Substitutions in a nanobody against a DUF3471 domain-containing protein

Target sequence, a DUF3471 domain-containing protein from the Terrabacteria group, or possibly one domain of it: MVRRPTNRLPEYVGNYKAHAGIGMTVEVEEGKLMLTMNKAKIPLRSVEEDGFALNVGGNENVLRFTRDSQGNLNRINLGGMMPLIKEIAV

Starting binder, a nanobody (VHH) of 123 residues: QVQLQESGGGLVQAGGSLRLSCTTSGLTESISVISWFRQAPGEEREFVGAIALALGLADYADSVKGRFTISRDNAKNTFYLQMNSLKTEDTAVYYCAAHVPDEDDPDGYTEYWGQGTQVTVSS

Computed backbone of the complex, before any changes:
Amino acid sequence: MVRRPTNRLPEYVGNYKAHAGIGMTVEVEEGKLMLTMNKAKIPLRSVEEDGFALNVGGNENVLRFTRDSQGNLNRINLGGMMPLIKEIAV
Amino acid sequence: QVQLQESGGGLVQAGGSLRLSCTTSGLTESISVISWFRQAPGEEREFVGAIALALGLADYADSVKGRFTISRDNAKNTFYLQMNSLKTEDTAVYYCAAHVPDEDDPDGYTEYWGQGTQVTVSS
């Protein structure tokens, strides 16, 4: 975990939904981003700015966060093929 | 375009098991998510579960979690819904759907649906 990026980790936190009904939660645990889907927690490894690698069952993927023109994070894309939109907290 | 065909529905006693199949054809490499929904008479269509193909991970509705499992075959053109410990409230027409991301809209999907297969769970 890179110290300067770790103070930005809370920017990624949120609930993200795909149109297909799949939801994912991003949380910070002990200075690391964790992706949660159906109670499975998967550590995210920083590989570039706003880009994180993950491994599920031997399958490597990249999860990329997208920022709007204001610099705010508003979505994820998994493997370039699976967009998820950040939900507004209720 | 993608075509889907469900099979494997039928009559089963409560506590029993049934495996549904969803066979996909056409531009199957463009599919990002395969999902299962169900609809009982007079009810709205209900999400059952889905598998994100990039991850190989599935998500399930709370009502079926621990009882239903989504898997795919080695050829990757058929997806299964394994339904265990069936209850009478699981009676419905079950649909599979394929979700294909739109090229022009990063938030958009085109959905392709099967015709549905009836599952009836008797007490």

The site combines strands and loops of the target. It offers nonpolar side chains such as Ile22, Met37, Leu78 and Met82, along with the polar His19, Asn38, Asn61 and Arg75. The starting nanobody meets it with all three CDRs and some framework residues. Numbering is sequential along each chain and follows no antibody scheme.

All structures here are computed, and every gain, loss or lack of change is an estimate rather than a measurement. Each variant is made from and compared with the reference, the best design so far, which is initially the starting nanobody.

1. Q: What does I31L/D59W, in CDR1 and CDR2, do to the starting design?

A: It is expected to reduce affinity greatly, and the reference stays. The binder's Ile31 has no steady target contact, while its Asp59 lightly brushes the target's Gly21, Ile22, Gly23, Met37 and Asn38. The variant cannot be placed on the target with confidence. Tryptophan may be too bulky beside that stretch of strand, although the Ile31 substitution could also contribute.

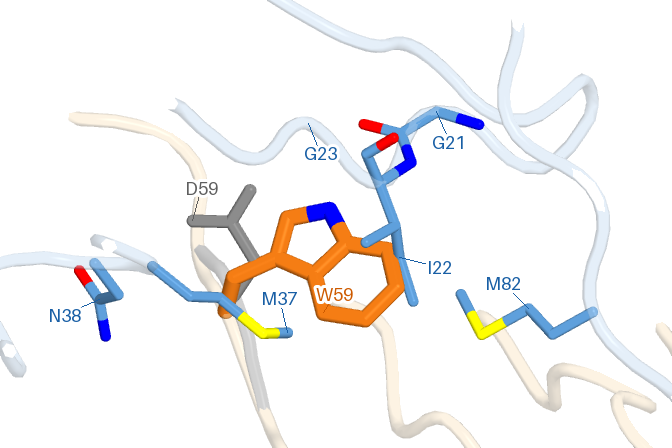
D59W, with the variant laid onto the earlier design's pose, showing the old side chain in gray, the new one in orange and target residues, including Gly21, Ile22 and Gly23, in blue. Throughout, dashed lines are the polar contacts of just the one model drawn; the description keeps to bonds found in a majority of the models.

2. Q: How does A54R/H99F, in CDR2 and CDR3, fare?

A: This pair is expected to enhance affinity greatly, and it becomes the reference. The binder's His99 packs against the target's Ala20, and Phe99 extends that packing to Met82. At binder position 54, a backbone hydrogen bond to the target's Asn61 gives way to glancing contact with Gly79, Gly80 and Met81. In CDR1, Ser32 and Ser35 gain hydrogen bonds to the backbone of the target's Met81 and Ala20, respectively, and Val33 now rests against Met81. A nonpolar ring plausibly suits the alanine and methionine better than histidine does, but neither substitution is tested alone.

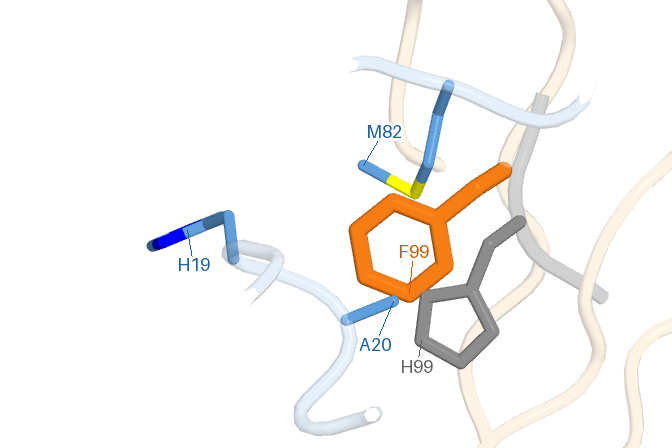
H99F beside the target's His19, Ala20 and Met82.

3. Q: What follows from A58Y, in CDR2?

A: The substitution is expected to enhance affinity and is carried forward. The binder's Ala58 and Tyr58 make the same backbone hydrogen bond to the target's Asn38, a bond that needs no particular side chain. The ring adds no steady contact, so the contacts do not explain the gain.

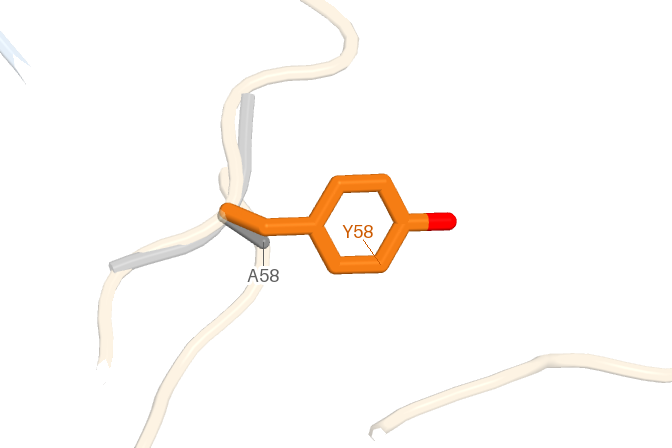
A58Y, with no target residue close enough to be drawn.

4. Q: What about S32M/L55N, in CDR1 and CDR2?

A: A large reduction in affinity is expected, so the reference holds. The binder's Met32 lies against the target's Met81 and Met82 but lacks the hydroxyl with which Ser32 bonds to the Met81 backbone. The binder's Leu55 packs against the target's Leu78 and Met81, whereas the polar Asn55 only grazes them and their neighbours.

Elsewhere, the binder's Leu57 picks up the target's Val56 and Leu78, but Val33 loses both methionines and Pro106 loses its backbone hydrogen bond to the target's Asn77. Either the missing hydroxyl or the poorer nonpolar fit could be responsible.

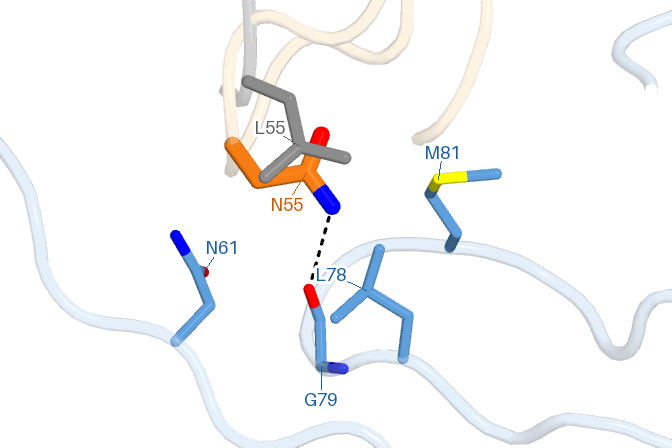
L55N with the target's Asn61, Leu78, Gly79 and Met81.

5. Q: What is the effect of A52D, in CDR2?

A: On its own, it is expected to reduce affinity sharply, and it is dropped. Like Ala52, the binder's Asp52 sits against the target's Met81, but it brings a charge to a nonpolar side chain. The binder's Ser32 and Val33 lose their contacts with that methionine, including the serine's hydrogen bond. New contacts, from the binder's Arg54 to the target's Gly80 backbone and from Leu57 to the target's Val56, do not compensate. The likely lesson is that this spot suits a small, uncharged side chain.

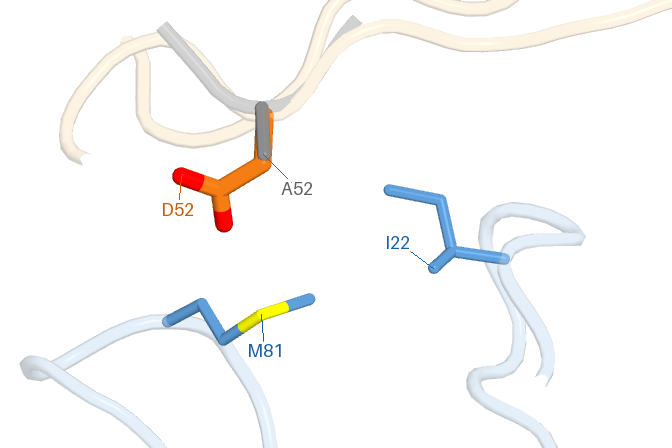
A52D next to the target's Ile22 and Met81.

6. Q: How does the nanobody respond to A52F/D59Y, both in CDR2?

A: These substitutions are expected to reduce affinity greatly and are not kept. In the reference, the binder's Ala52 touches the target's Met81, while Asp59 lies against the target's Ile22 and hydrogen-bonds to the Gly23 backbone. No reliable binding pose emerges with the two aromatic rings. Crowding at either position would fit the earlier variants, though this pair cannot show which matters more.

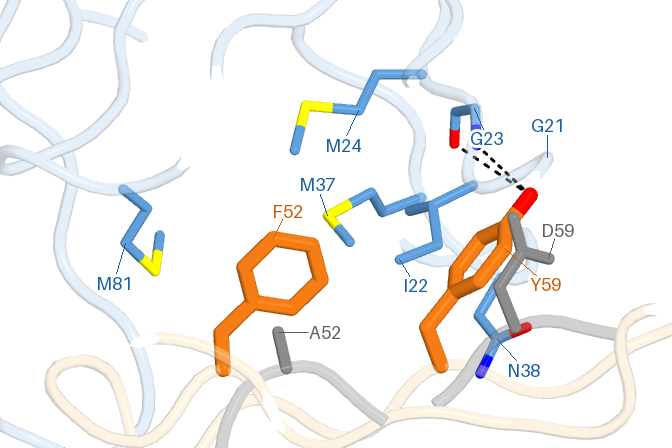
D59Y and A52F with target residues including Ile22, Gly23 and Met81.

7. Q: Where does A50V/L55R, also in CDR2, leave the design?

A: It is expected to reduce affinity by a wide margin, leaving the reference in place. The binder's Ala50 normally meets the target's Ile22, and Leu55 meets Leu78 and Met81. The variant's position on the target is uncertain, so its contacts cannot be read. Branched valine may crowd the isoleucine, or charged arginine may be a poor partner for the leucine and methionine.

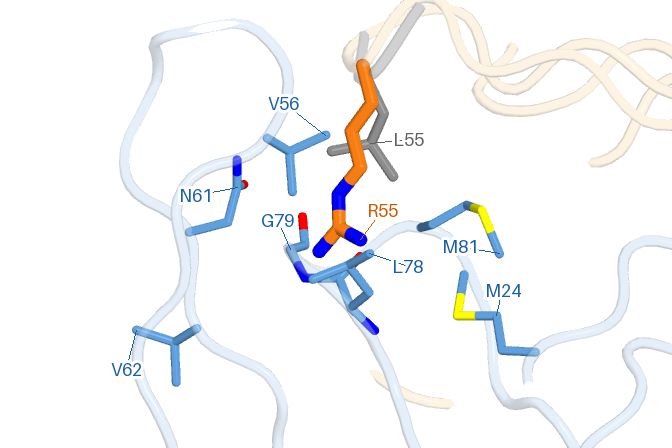
L55R, with the variant laid onto the earlier design's pose, near target residues including Val56, Leu78 and Met81.

8. Q: What happens with S35D in CDR1 together with Y109H/E111D in CDR3?

A: The three together are expected to reduce affinity greatly, and none is retained. In the reference, the binder's Ser35 bonds to the target's Ala20 backbone, Tyr109 covers the target's His19, Met82 and Pro83, and Glu111 hydrogen-bonds to that histidine. The variant yields no dependable complex. Aspartate ordinarily cannot donate a hydrogen bond as serine does, histidine offers less surface than tyrosine, and Asp111 has a shorter reach than glutamate. Any of these could matter.

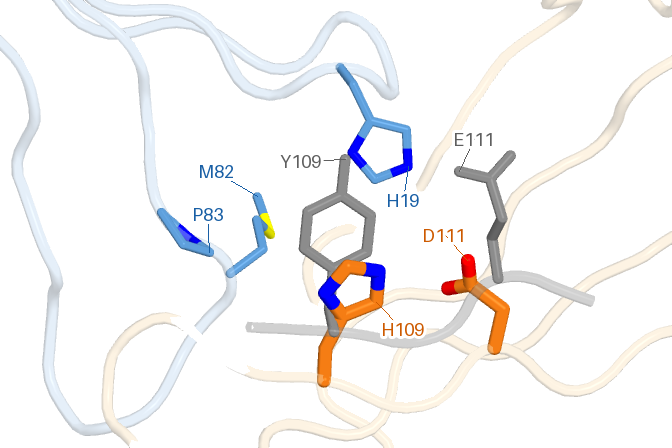
Y109H and E111D by the target's His19, Met82 and Pro83.

9. Q: What comes of L53I in CDR2 with V100L/P101A in CDR3?

A: This combination is expected to enhance affinity, and all three substitutions enter the reference. Binder positions 53 and 100 have no steady target contact before or after. Position 101 skims the target's Gly80 and Met81 as either proline or alanine, and the binder's Ser32 actually loses its packing against Met81. The contacts offer no explanation. A change in loop shape or flexibility is possible, particularly with a proline removed.

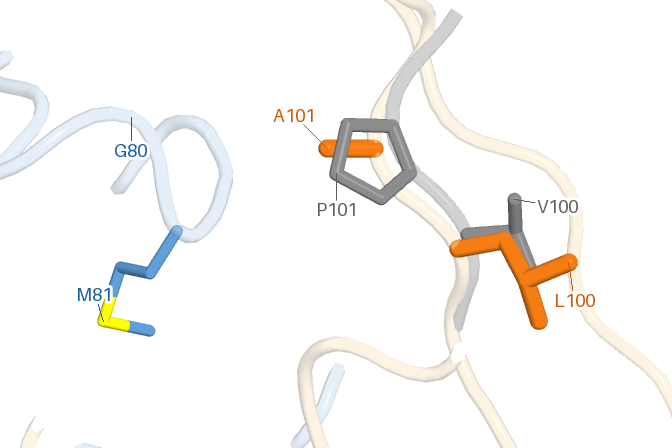
P101A and V100L near the target's Gly80 and Met81.

10. Q: What does A101V, in CDR3, do?

A: It is expected to leave affinity about the same, so Ala101 stays. The binder's Val101 packs against the target's Met82, where alanine only skims Gly80 and Met81. An added nonpolar contact need not bring a predicted gain.

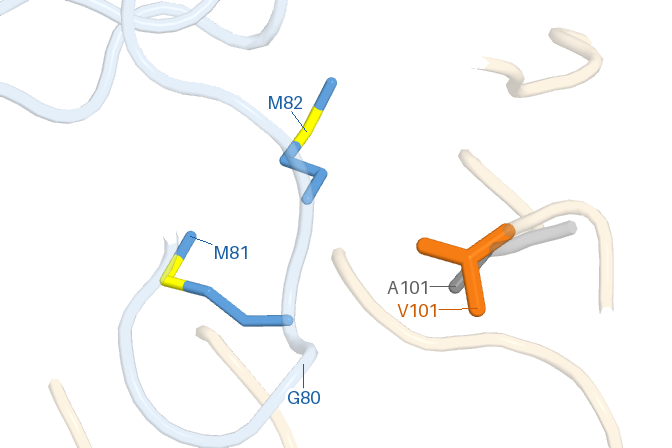
A101V with the target's Gly80, Met81 and Met82.

11. Q: How does F99I/Y109E, in CDR3, compare with the reference?

A: It is expected to reduce affinity markedly and is set aside. The binder's Phe99 lies against the target's His19, Ala20 and Met82, and Tyr109 shares the histidine and methionine while also reaching Pro83. With both rings gone, no convincing pose is found. Isoleucine is nonpolar but lacks a flat face, and glutamate is charged, so the loss of aromatic packing is a reasonable inference.

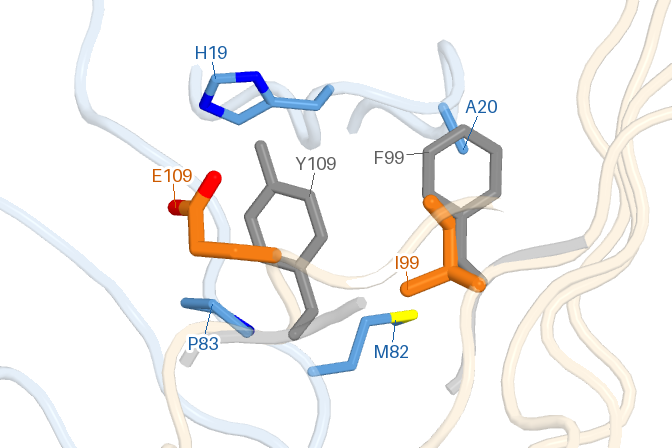
F99I and Y109E alongside the target's His19, Ala20, Met82 and Pro83.

12. Q: What if Y58A/L100V/A101P restores three starting residues in CDR2 and CDR3?

A: The reversal is expected to reduce affinity, so Tyr58, Leu100 and Ala101 remain. The binder's Ala58 keeps the backbone bond to the target's Asn38, Val100 has no steady contact, and Pro101 still brushes the target's Gly80 and Met81. The binder's Ser32 and Leu57 even gain packing against the target's Met81 and Val56, respectively. The result agrees with variants 3 and 9, and again the contacts do not account for it.

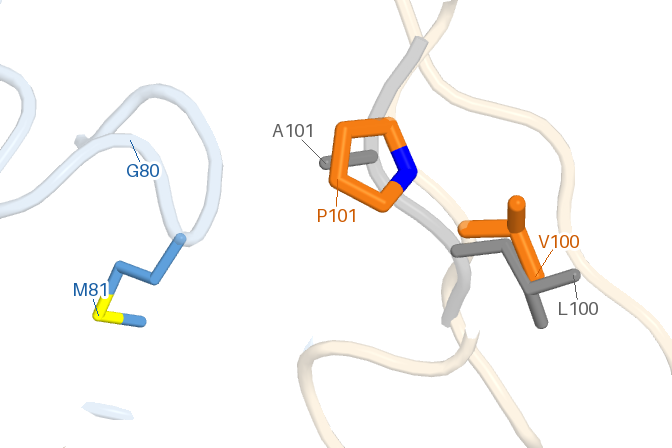
A101P and L100V beside the target's Gly80 and Met81.

13. Q: What is the result of L57S in CDR2 with F99P/D107N in CDR3?

A: A steep reduction in affinity is expected, and the reference is unchanged. The variant has no trustworthy placement. Serine is too small and polar to imitate the binder's Leu57 against the target's Met37. Proline removes the Phe99 ring and constrains the backbone, and neutral asparagine cannot reproduce the salt bridge from the binder's Asp107 to the target's Arg75. These possible costs cannot be separated.

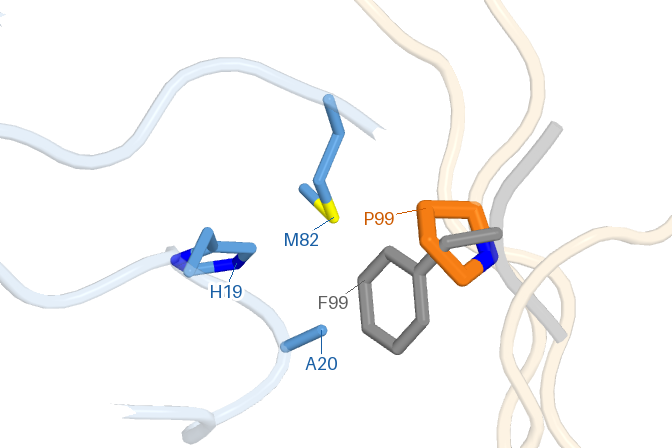
F99P, with the variant laid onto the earlier design's pose, near the target's His19, Ala20 and Met82.

14. Q: And A50S/L55F, in CDR2?

A: This variant is expected to reduce affinity and is not adopted. The binder's Ser50 still meets the target's Ile22, and Phe55 adds the target's Val56 and Asn61 to the leucine's partners, Leu78 and Met81. The binder's Leu57 gains the target's Ile22 and Asn38, and Ser32 regains packing on Met81, but Ala52 loses that methionine. Broader contact may not mean a better fit: the ring might shift the loop, or the hydroxyl might sit poorly against isoleucine.

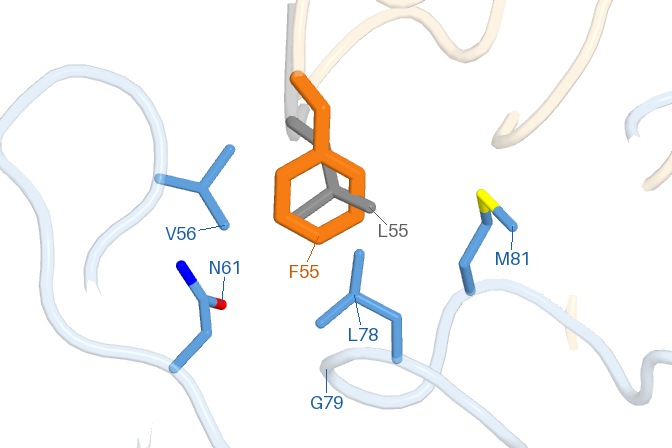
L55F among the target's Val56, Asn61, Leu78, Gly79 and Met81.

15. Q: What does S35N/D107N, in CDR1 and CDR3, bring?

A: It is expected to reduce affinity greatly, and the reference stands. The binder's Ser35 bonds to the target's Ala20 backbone, and Asp107 both packs against and pairs its charge with the target's Arg75. With asparagine at both positions, the binding arrangement is unresolved. The amide may be too large at 35, and it lacks the charge at 107. Both positions also changed in earlier variants that fared poorly, but never alone.

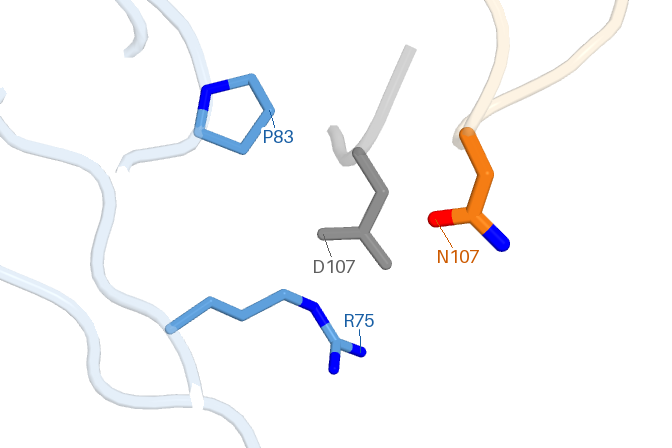
D107N, with the variant laid onto the earlier design's pose, by the target's Arg75 and Pro83.

16. Q: How does F99W/P106Q/Y109Q, all in CDR3, turn out?

A: The set is expected to reduce affinity, so it is not carried forward. The binder's Trp99 keeps the phenylalanine's contacts with the target's His19, Ala20 and Met82. Gln106, however, loses the proline's backbone bond to the target's Asn77 and only grazes Arg75. Gln109 makes no steady contact, and Asp107 no longer packs against the target's Arg75. These losses suggest a looser CDR3, though a cost from tryptophan is not excluded.

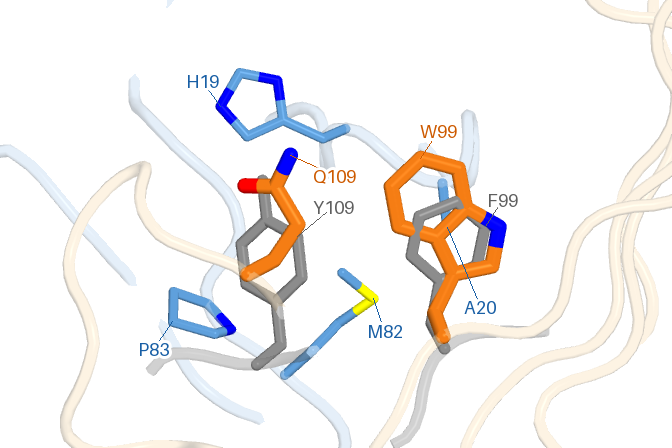
F99W and Y109Q with the target's His19, Ala20, Met82 and Pro83.

The best design overall is variant 9, which carries L53I/A54R/A58Y/H99F/V100L/P101A. It has a confidently modelled interface and is expected to enhance affinity greatly over the start.

Final sequence: QVQLQESGGGLVQAGGSLRLSCTTSGLTESISVISWFRQAPGEEREFVGAIAIRLGLYDYADSVKGRFTISRDNAKNTFYLQMNSLKTEDTAVYYCAAFLADEDDPDGYTEYWGQGTQVTVSS

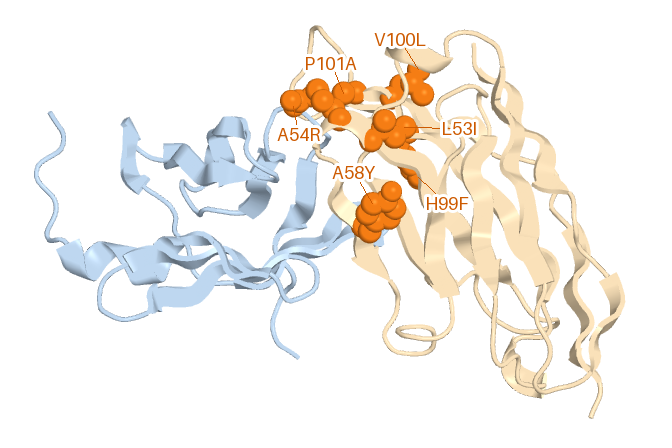
The whole final complex, with the target in pale blue, the binder in pale orange and the side chains that differ from the start as orange spheres.

What does this target want from a binder? The predictions favor aromatic rings at binder positions 99 and 109, covering the target's His19, Ala20, Met82 and Pro83. They favor small alanines at 50 and 52, against the target's Ile22 and Met81, and leucines at 55 and 57, against its Leu78, Met81 and Met37. The binder's Val33, Phe37 and Phe47 complete the nonpolar packing around the target's Ala20.

Among polar contacts, the favored design bonds the binder's Ser32, Ser35, Arg54 and Asp59 to the target backbone at Met81, Ala20, Gly79 and Gly23, respectively. The binder's Asp107 pairs with the target's Arg75, and Glu111 with His19, while the backbones of Tyr58 and Pro106 bond to the target's Asn38 and Asn77. Tyr58 and the combination of Ile53, Leu100 and Ala101 are favored for reasons the contacts do not reveal.

The predictions disfavor aspartate at binder position 52 most directly. They also weigh against bulky rings at 52 or 59, polar or charged residues at 55, and the loss of the serines at 32 and 35, the rings at 99 and 109 or the charge at 107. Those cautions come from combined substitutions, so each is less certain on its own.